# Editing a nanobody against a WGR domain-containing protein

The starting design is a 125-residue nanobody with no settled position on its target, a WGR domain-containing protein. All structures and outcomes here are computed predictions, not measurements.

Target sequence: MSNIGFRPGVPASTEDDFEVLTSYRLKGYRRFFGRLRVVRKTDGKMLYPFEGAEDIGPFATQTEALAAAQIYGERIVEGDLANPEF

Starting nanobody: QLQLQESGPGLVKPSETLSLTCTVSGGSVSSGKDLWGWIRQPPGKGLEWIGHIISEKFAQYNPSLENRVTISVDTSKNQFSLKLSSVTAADTAVYYCARPLIHPSSGSGRYFDYRGQGTLVTVSS

This is the structural model for those sequences.
Amino acid sequence: MSNIGFRPGVPASTEDDFEVLTSYRLKGYRRFFGRLRVVRKTDGKMLYPFEGAEDIGPFATQTEALAAAQIYGERIVEGDLANPEF
Amino acid sequence: QLQLQESGPGLVKPSETLSLTCTVSGGSVSSGKDLWGWIRQPPGKGLEWIGHIISEKFAQYNPSLENRVTISVDTSKNQFSLKLSSVTAADTAVYYCARPLIHPSSGSGRYFDYRGQGTLVTVSS
Repeated sequence: MSNIGFRPGVPASTEDDFEVLTSYRLKGYRRFFGRLRVVRKTDGKMLYPFEGAEDIGPFATQTEALAAAQIYGERIVEGDLANPEF
Repeated sequence: QLQLQESGPGLVKPSETLSLTCTVSGGSVSSGKDLWGWIRQPPGKGLEWIGHIISEKFAQYNPSLENRVTISVDTSKNQFSLKLSSVTAADTAVYYCARPLIHPSSGSGRYFDYRGQGTLVTVSS
């Protein structure tokens, strides 16, 4: 896996430059986990999941799992705007 | 406007537990909409992330500290707290409570957009 003629990543300018998809999954009785995908639309970079990311959960309800996923997504977007990943 | 204020003893004996509280105003620790966490700065060193929590149910801690650290929430007082057990002189630092921004490359919340003024905790006999 090599890239000839490296192209630098294209940082985002605003929160609108990200796609944040949140959901949940059930894995056992009353064990809900947040599911999260964060993609930077300016260059298609997937910011979440990343290697080694811990699970979001478990929670007793789907509402808690969704809320946690959304908060993680919002914090990832804010972090990338402040210090872009390349 | 969100404000955070640290409180707790400034002196802790070796092997005991360091315990700090952060009082939040202008926001809610129990909303489930934010992460709440702790960072510290040892003398002459940079900032070190300790950990953060959403509500009382989900926490991530710095791997170097995770065996000794607990962060918890008191919703009735709109506070969250830090307990760091088995302290040594190496734990002497200025401690800050914070609302972190999560950095994607680490997932650790190394950056923050609000923090308290800091409180010095000295570990000494």

Residues are numbered sequentially along each chain, not by an antibody scheme. Every edit is in the nanobody's binding loops (CDR1, CDR2 and CDR3), and each step is compared with the best design so far, the current lead.

Step 1. Ile102Val shortens a CDR3 side chain that has no dependable contacts. The variant ranks about level with the start and is not kept. Removing one methyl group leaves the binding position unresolved.

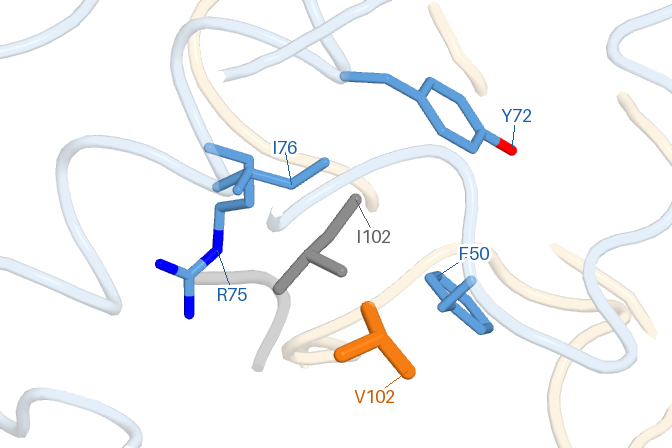
Ile102Val, with the old side chain in gray, the new one in orange, and target Phe50, Tyr72, Arg75 and Ile76 in blue. In every panel, a dashed line is a polar contact in that particular model; only those that persist from model to model count as bonds in the text.

Step 2. Gly32Gln adds a polar side chain in CDR1, where the glycine has no known partner. The ranking is essentially unchanged, so the start remains the current lead. The nanobody still finds no clear place on the target.

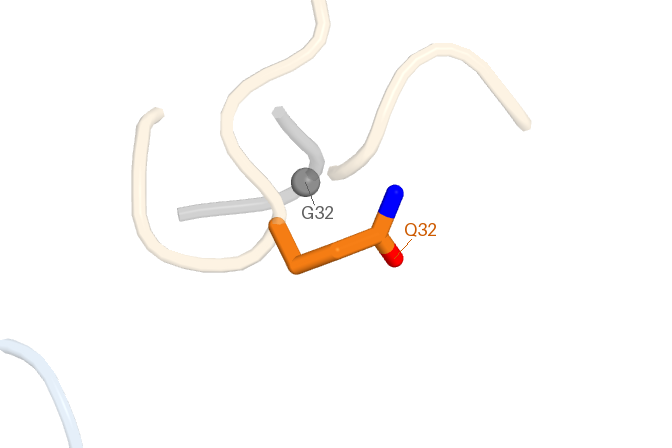
Gly32Gln, with the old binder laid onto the new pose and no target residue near enough to draw.

Step 3. Tyr111Val trades a CDR3 aromatic ring, also without reliable contacts, for a small branched group. Predicted binding stays about the same, and the edit is dropped. Neither version docks clearly enough to interpret.

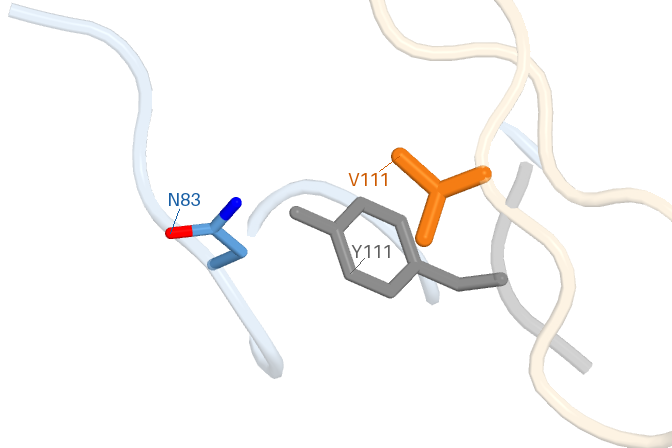
Tyr111Val beside target Asn83.

Step 4. Lys33Leu/Pro100Trp removes a positive charge from CDR1 and replaces a rigid CDR3 proline with a bulky aromatic. Neither old residue has a defined partner. The pair ranks lower and is discarded. Placement remains uncertain, so contacts cannot explain the loss.

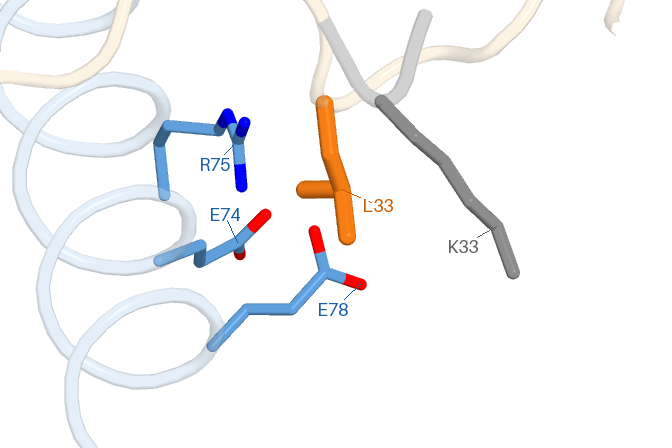
Lys33Leu near target Glu74, Arg75 and Glu78, with the old binder laid onto the new pose.

Step 5. Gly32Leu/Ile54Asp adds hydrophobic bulk to CDR1 and a negative charge to CDR2, at positions with no established contacts. This design is predicted to bind more weakly and is set aside. It has no dependable pose, and either edit could be responsible.

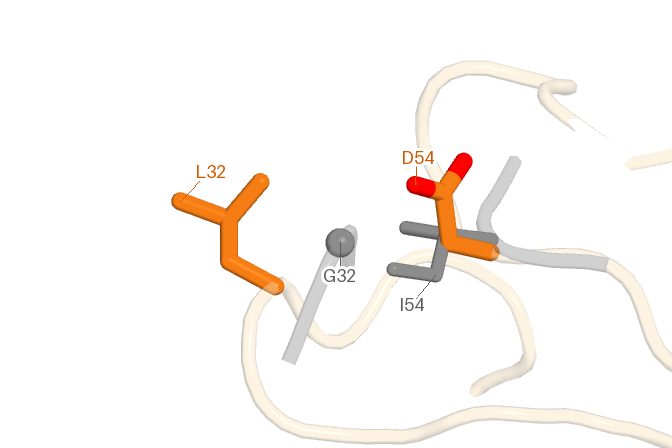
Gly32Leu/Ile54Asp, with the old binder overlaid on the new pose and no target residue in drawing range.

Step 6. Ser55Gly/Arg99Tyr removes a small CDR2 side chain and swaps a CDR3 charge for an aromatic ring, again with no firm contacts beforehand. The pair ranks higher and becomes the current lead. The nanobody now settles against a target helix: its Tyr99 packs against and hydrogen-bonds to target Arg75, while Gly55 grazes target Ile71. Tyrosine plausibly suits Arg75 better than another positive charge would, though the two edits are not tested separately.

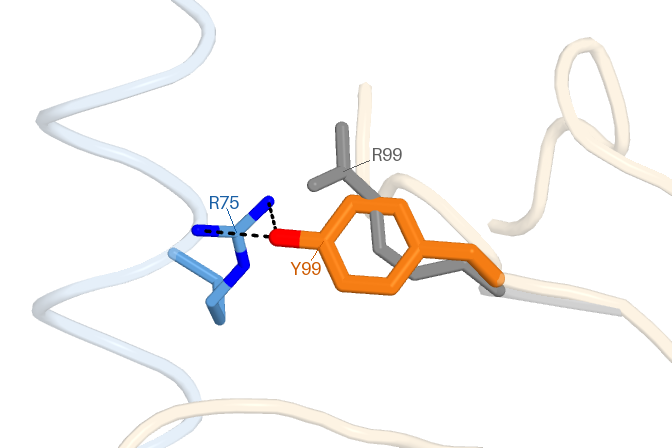
Arg99Tyr beside target Arg75, with the old binder overlaid on the new pose.

Step 7. Gly32Trp puts the largest side chain where the CDR1 glycine just brushes target Ile71. Predicted binding weakens, and glycine stays. The defined pose is lost, perhaps because there is too little room for tryptophan beside the helix.

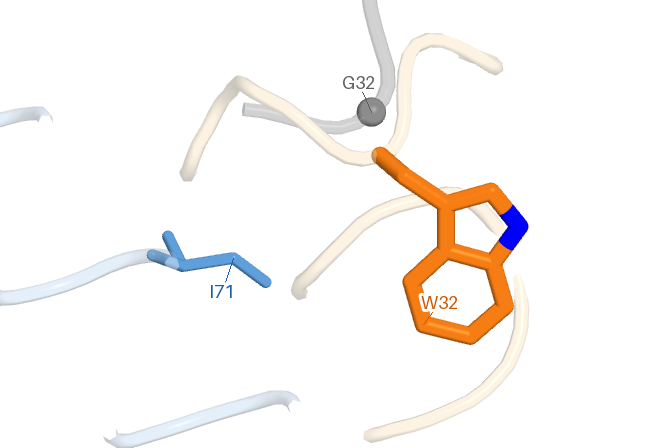
Gly32Trp beside target Ile71.

Step 8. His103Arg changes a CDR3 residue that rests against and hydrogen-bonds to Glu85 in a target loop. The variant is predicted to bind more tightly and is carried forward. Arg103 forms a salt bridge with Glu85, packs against it and target Asn83, and hydrogen-bonds to the target backbone at Gly79 and Asn83. Binder Ile102 also gains contact with target Tyr48. Arginine's reach, charge and multiple hydrogen-bond donors probably suit this acidic region.

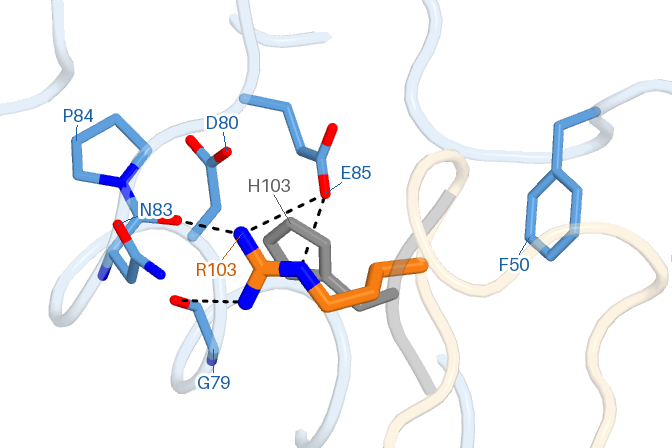
His103Arg among target Phe50, Gly79, Asp80, Asn83, Pro84 and Glu85.

Step 9. Lys33Tyr replaces the CDR1 lysine that forms a salt bridge with Glu78 on the target helix. It ranks far lower and is rejected. The nanobody no longer docks reliably, suggesting that the charge pair helps hold the current lead in place.

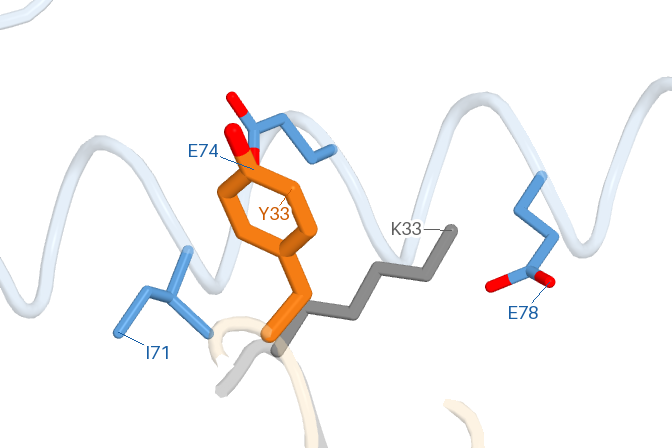
Lys33Tyr near target Ile71, Glu74 and Glu78.

Step 10. Ile54Trp/Lys57His alters CDR2, where Ile54 lies against target Ala68 and Ile71 and Lys57 has no steady partner. The pair is predicted to bind far more weakly and is dropped. No clear pose survives. Tryptophan may crowd the helix, but the histidine could also contribute.

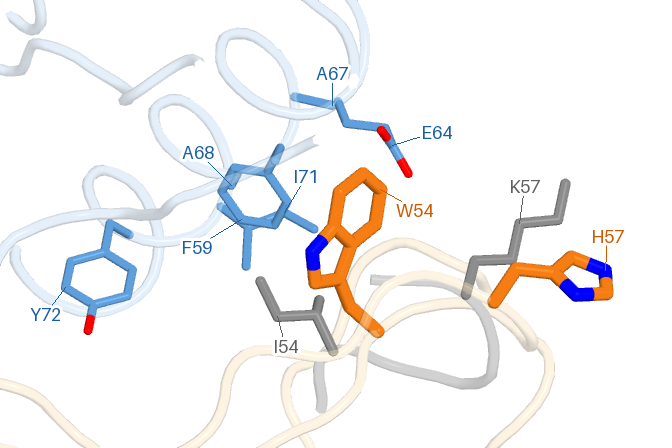
Ile54Trp/Lys57His with target Phe59, Glu64, Ala67, Ala68, Ile71 and Tyr72.

Step 11. Lys33Arg exchanges the lysine paired with target Glu78 for another basic residue. It ranks about the same, so lysine remains. Arginine preserves the salt bridge, and binder Tyr111 picks up contact with target Glu54. Together with step 9, this suggests that positive charge matters more here than exact shape.

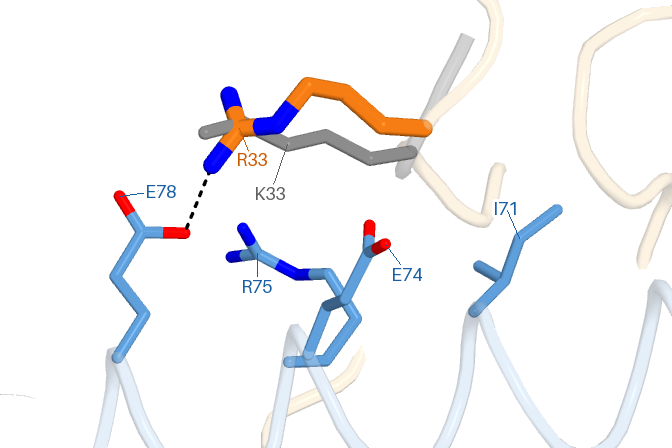
Lys33Arg near target Ile71, Glu74, Arg75 and Glu78.

Step 12. Arg103Phe/Ser108Phe puts two aromatic rings into CDR3. Arg103 bonds to target Gly79, Asn83 and Glu85, while Ser108 skims target Glu51, Gly52 and Glu54. The result ranks lower and is not kept. Phe103 contacts only Gly79, and Phe108 lies against target Glu54 and Tyr72. Binder Ile54 gains Tyr72, but Phe58 and Ile102 lose target Ala67 and Tyr48, respectively. The new packing probably fails to repay the loss of arginine's polar bonds.

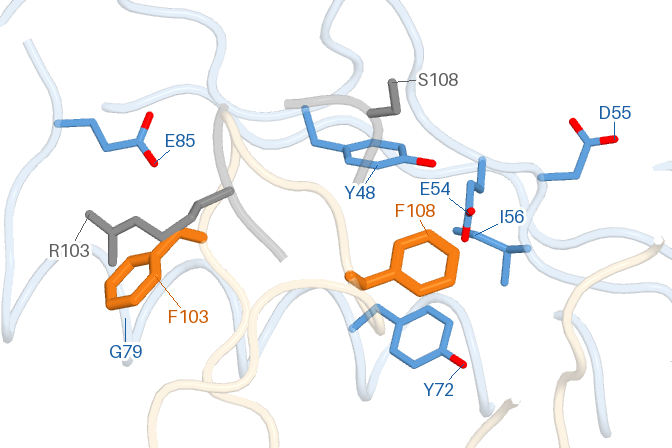
Arg103Phe/Ser108Phe with target residues including Tyr48, Glu54, Tyr72, Gly79 and Glu85.

Step 13. Asp34Ser/Tyr99Leu changes two partners of target Arg75: CDR1's Asp34 forms a salt bridge with it, and Tyr99 supplies packing and a hydrogen bond. Predicted binding is far weaker, and the current lead stands. Leu99 still touches Arg75, but both polar links vanish. Ser34 only grazes target Ile71, which binder Leu35 now packs against, and Phe58 loses target Ala67. Stripping Arg75 of these polar partners is a likely cause, with each edit's share unknown.

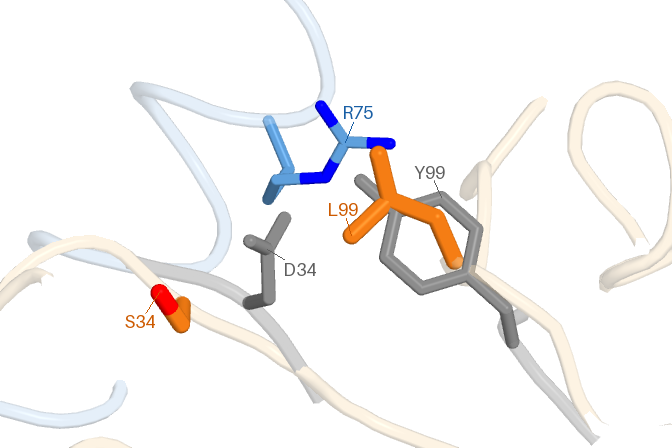
Asp34Ser/Tyr99Leu around target Arg75.

Step 14. Ile102Pro changes the CDR3 residue nestled against target Tyr48, Phe50, Tyr72 and Ile76. This design ranks far higher and takes over as the current lead. Pro102 keeps only Tyr72 and Ile76, while binder Lys33 and Ile54 gain packing against target Glu74 and Tyr72, respectively. Binder Asp34 and Tyr99 lose their polar bonds to Arg75, and Asp34 sits near the like charge of target Glu78. These contacts do not explain the gain; proline may stiffen the loop in a shape that fits.

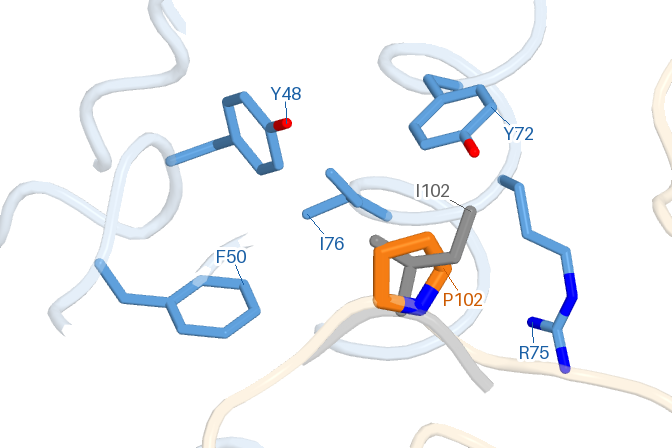
Ile102Pro among target Tyr48, Phe50, Tyr72, Arg75 and Ile76.

Step 15. His52Leu/Ile54Gly edits CDR2, where His52 hydrogen-bonds to target Tyr72 and Ile54 contacts target Phe59, Ala68, Ile71 and Tyr72. The pair is predicted to bind more tightly, and both edits are kept. The new residues make only glancing contact, but binder Leu35 and Lys57 now meet Ile71, and Phe58 trades target Glu64 and Ala67 for Tyr72. Less bulk may let these neighbors settle against the helix, though neither edit can take sole credit.

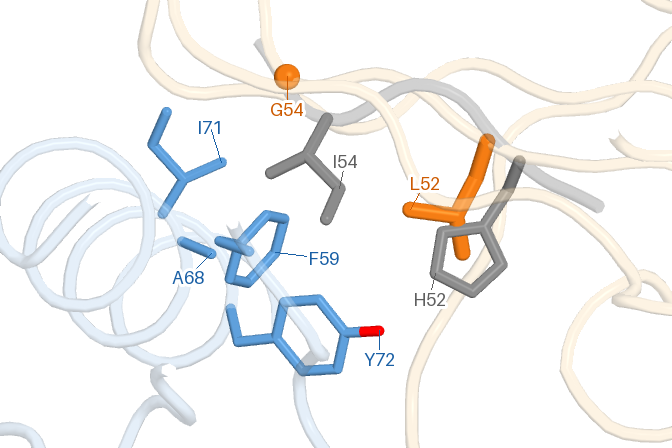
His52Leu/Ile54Gly with target Phe59, Ala68, Ile71 and Tyr72.

Step 16. Asp34Ile removes the CDR1 negative charge lying close to target Glu78. The ranking holds about steady, and aspartate stays. Ile34 packs against target Ile71. Exchanging a possible repulsion for a hydrophobic contact brings no clear benefit, and the contacts do not show why.

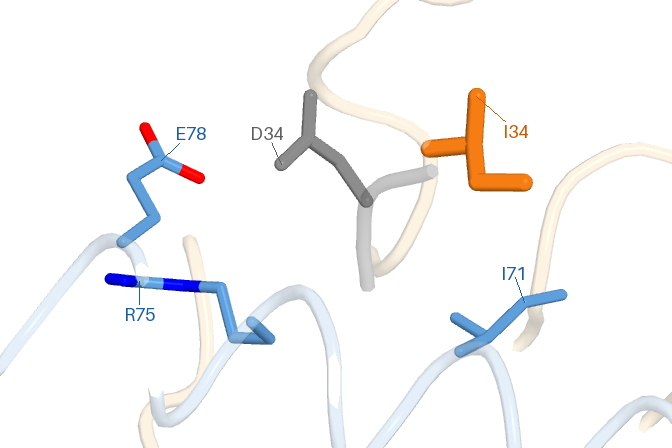
Asp34Ile near target Ile71, Arg75 and Glu78.

Step 17. Leu35Asp puts a charge where the CDR1 leucine lies across target Ile71, Tyr72 and Arg75. The variant ranks far lower and is discarded. Its placement becomes uncertain. Even with Arg75 nearby, burying a carboxylate in place of hydrophobic packing is probably costly.

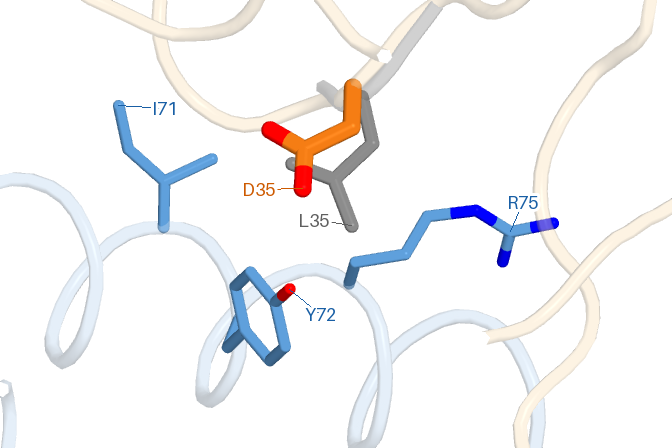
Leu35Asp with target Ile71, Tyr72 and Arg75, the variant laid onto the earlier design's pose.

Step 18. Tyr99Gln/Arg110Asn alters two CDR3 residues. Tyr99 rests on target Arg75 and now hydrogen-bonds to target Glu78, while Arg110 packs and forms a salt bridge with target Glu54. The pair is predicted to bind far more weakly and is dropped. Gln99 keeps only the Arg75 packing, and Asn110 has no lasting contact. Binder Arg103 loses a salt bridge to target Asp80. New hydrogen bonds, from Arg103 to the target's Gly79 backbone and from Ser105 to target Glu85, apparently cannot offset the combined losses.

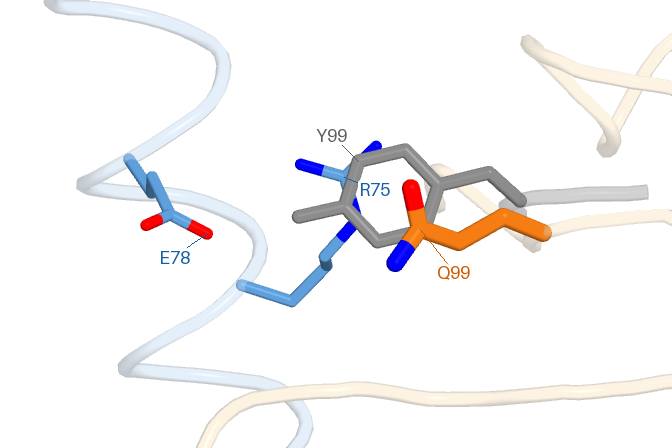
Tyr99Gln beside target Arg75 and Glu78.

Step 19. Pro102Phe places an aromatic ring where the CDR3 proline meets target Tyr72 and Ile76. It ranks far lower, so proline stays. Phe102 keeps both partners and adds target Arg75. CDR2 contacts shift, with Lys57 leaving target Ile71, and Arg103 loses its salt bridge to target Asp80. As in step 14, loop shape seems to matter more than how much this side chain touches.

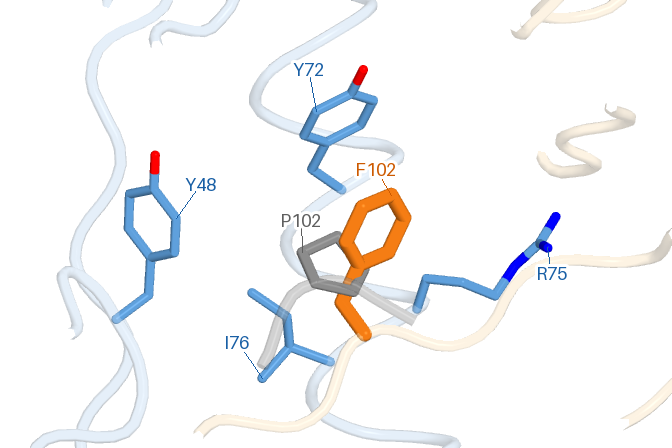
Pro102Phe among target Tyr48, Tyr72, Arg75 and Ile76.

The best design overall comes from step 15 and carries His52Leu/Ile54Gly/Ser55Gly/Arg99Tyr/Ile102Pro/His103Arg. It ranks far higher than the start, and its interface is predicted with confidence.

Final nanobody: QLQLQESGPGLVKPSETLSLTCTVSGGSVSSGKDLWGWIRQPPGKGLEWIGLIGGEKFAQYNPSLENRVTISVDTSKNQFSLKLSSVTAADTAVYYCAYPLPRPSSGSGRYFDYRGQGTLVTVSS

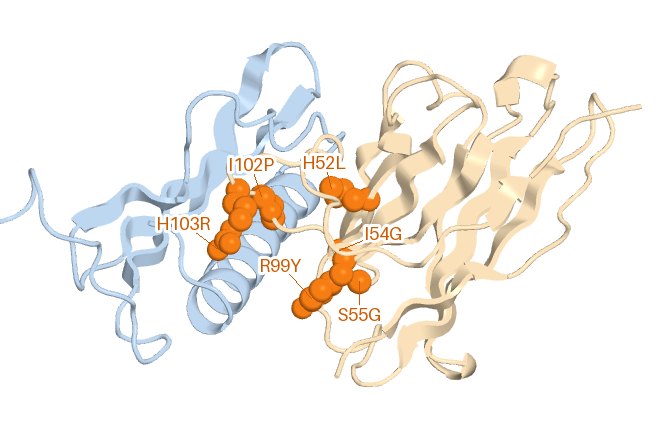
The whole final complex, with the target in pale blue, the binder in pale orange and side chains that differ from the start as orange spheres.

The predictions favor a binder that covers the target helix around Ile71, Tyr72, Arg75 and Ile76 with hydrophobic side chains, here Leu35, Phe58, Leu101 and Pro102. Proline at 102 has the strongest support from a single edit. Tyrosine at 99 offers both packing and a hydrogen bond, and small residues at 54 and 55 appear to suit CDR2, although both lessons rest on paired edits.

Around that core, the predictions favor positive charges facing the target's acidic residues: Arg103 near Asp80 and Glu85, and probably Arg110 at Glu54. Lysine and arginine serve about equally at binder position 33, although its salt bridge is not among the final contacts. Binder Gln60 adds hydrogen bonds to the target's loop backbone and Tyr72, while Pro104 and Tyr111 cover target Phe50.

The changes to avoid, by these predictions, are aspartate at binder position 35, tryptophan at 32, tyrosine at 33 and phenylalanine at 102. Paired edits also caution against extra bulk at 54 and against giving up the polar bonds made by 99, 103 and 110.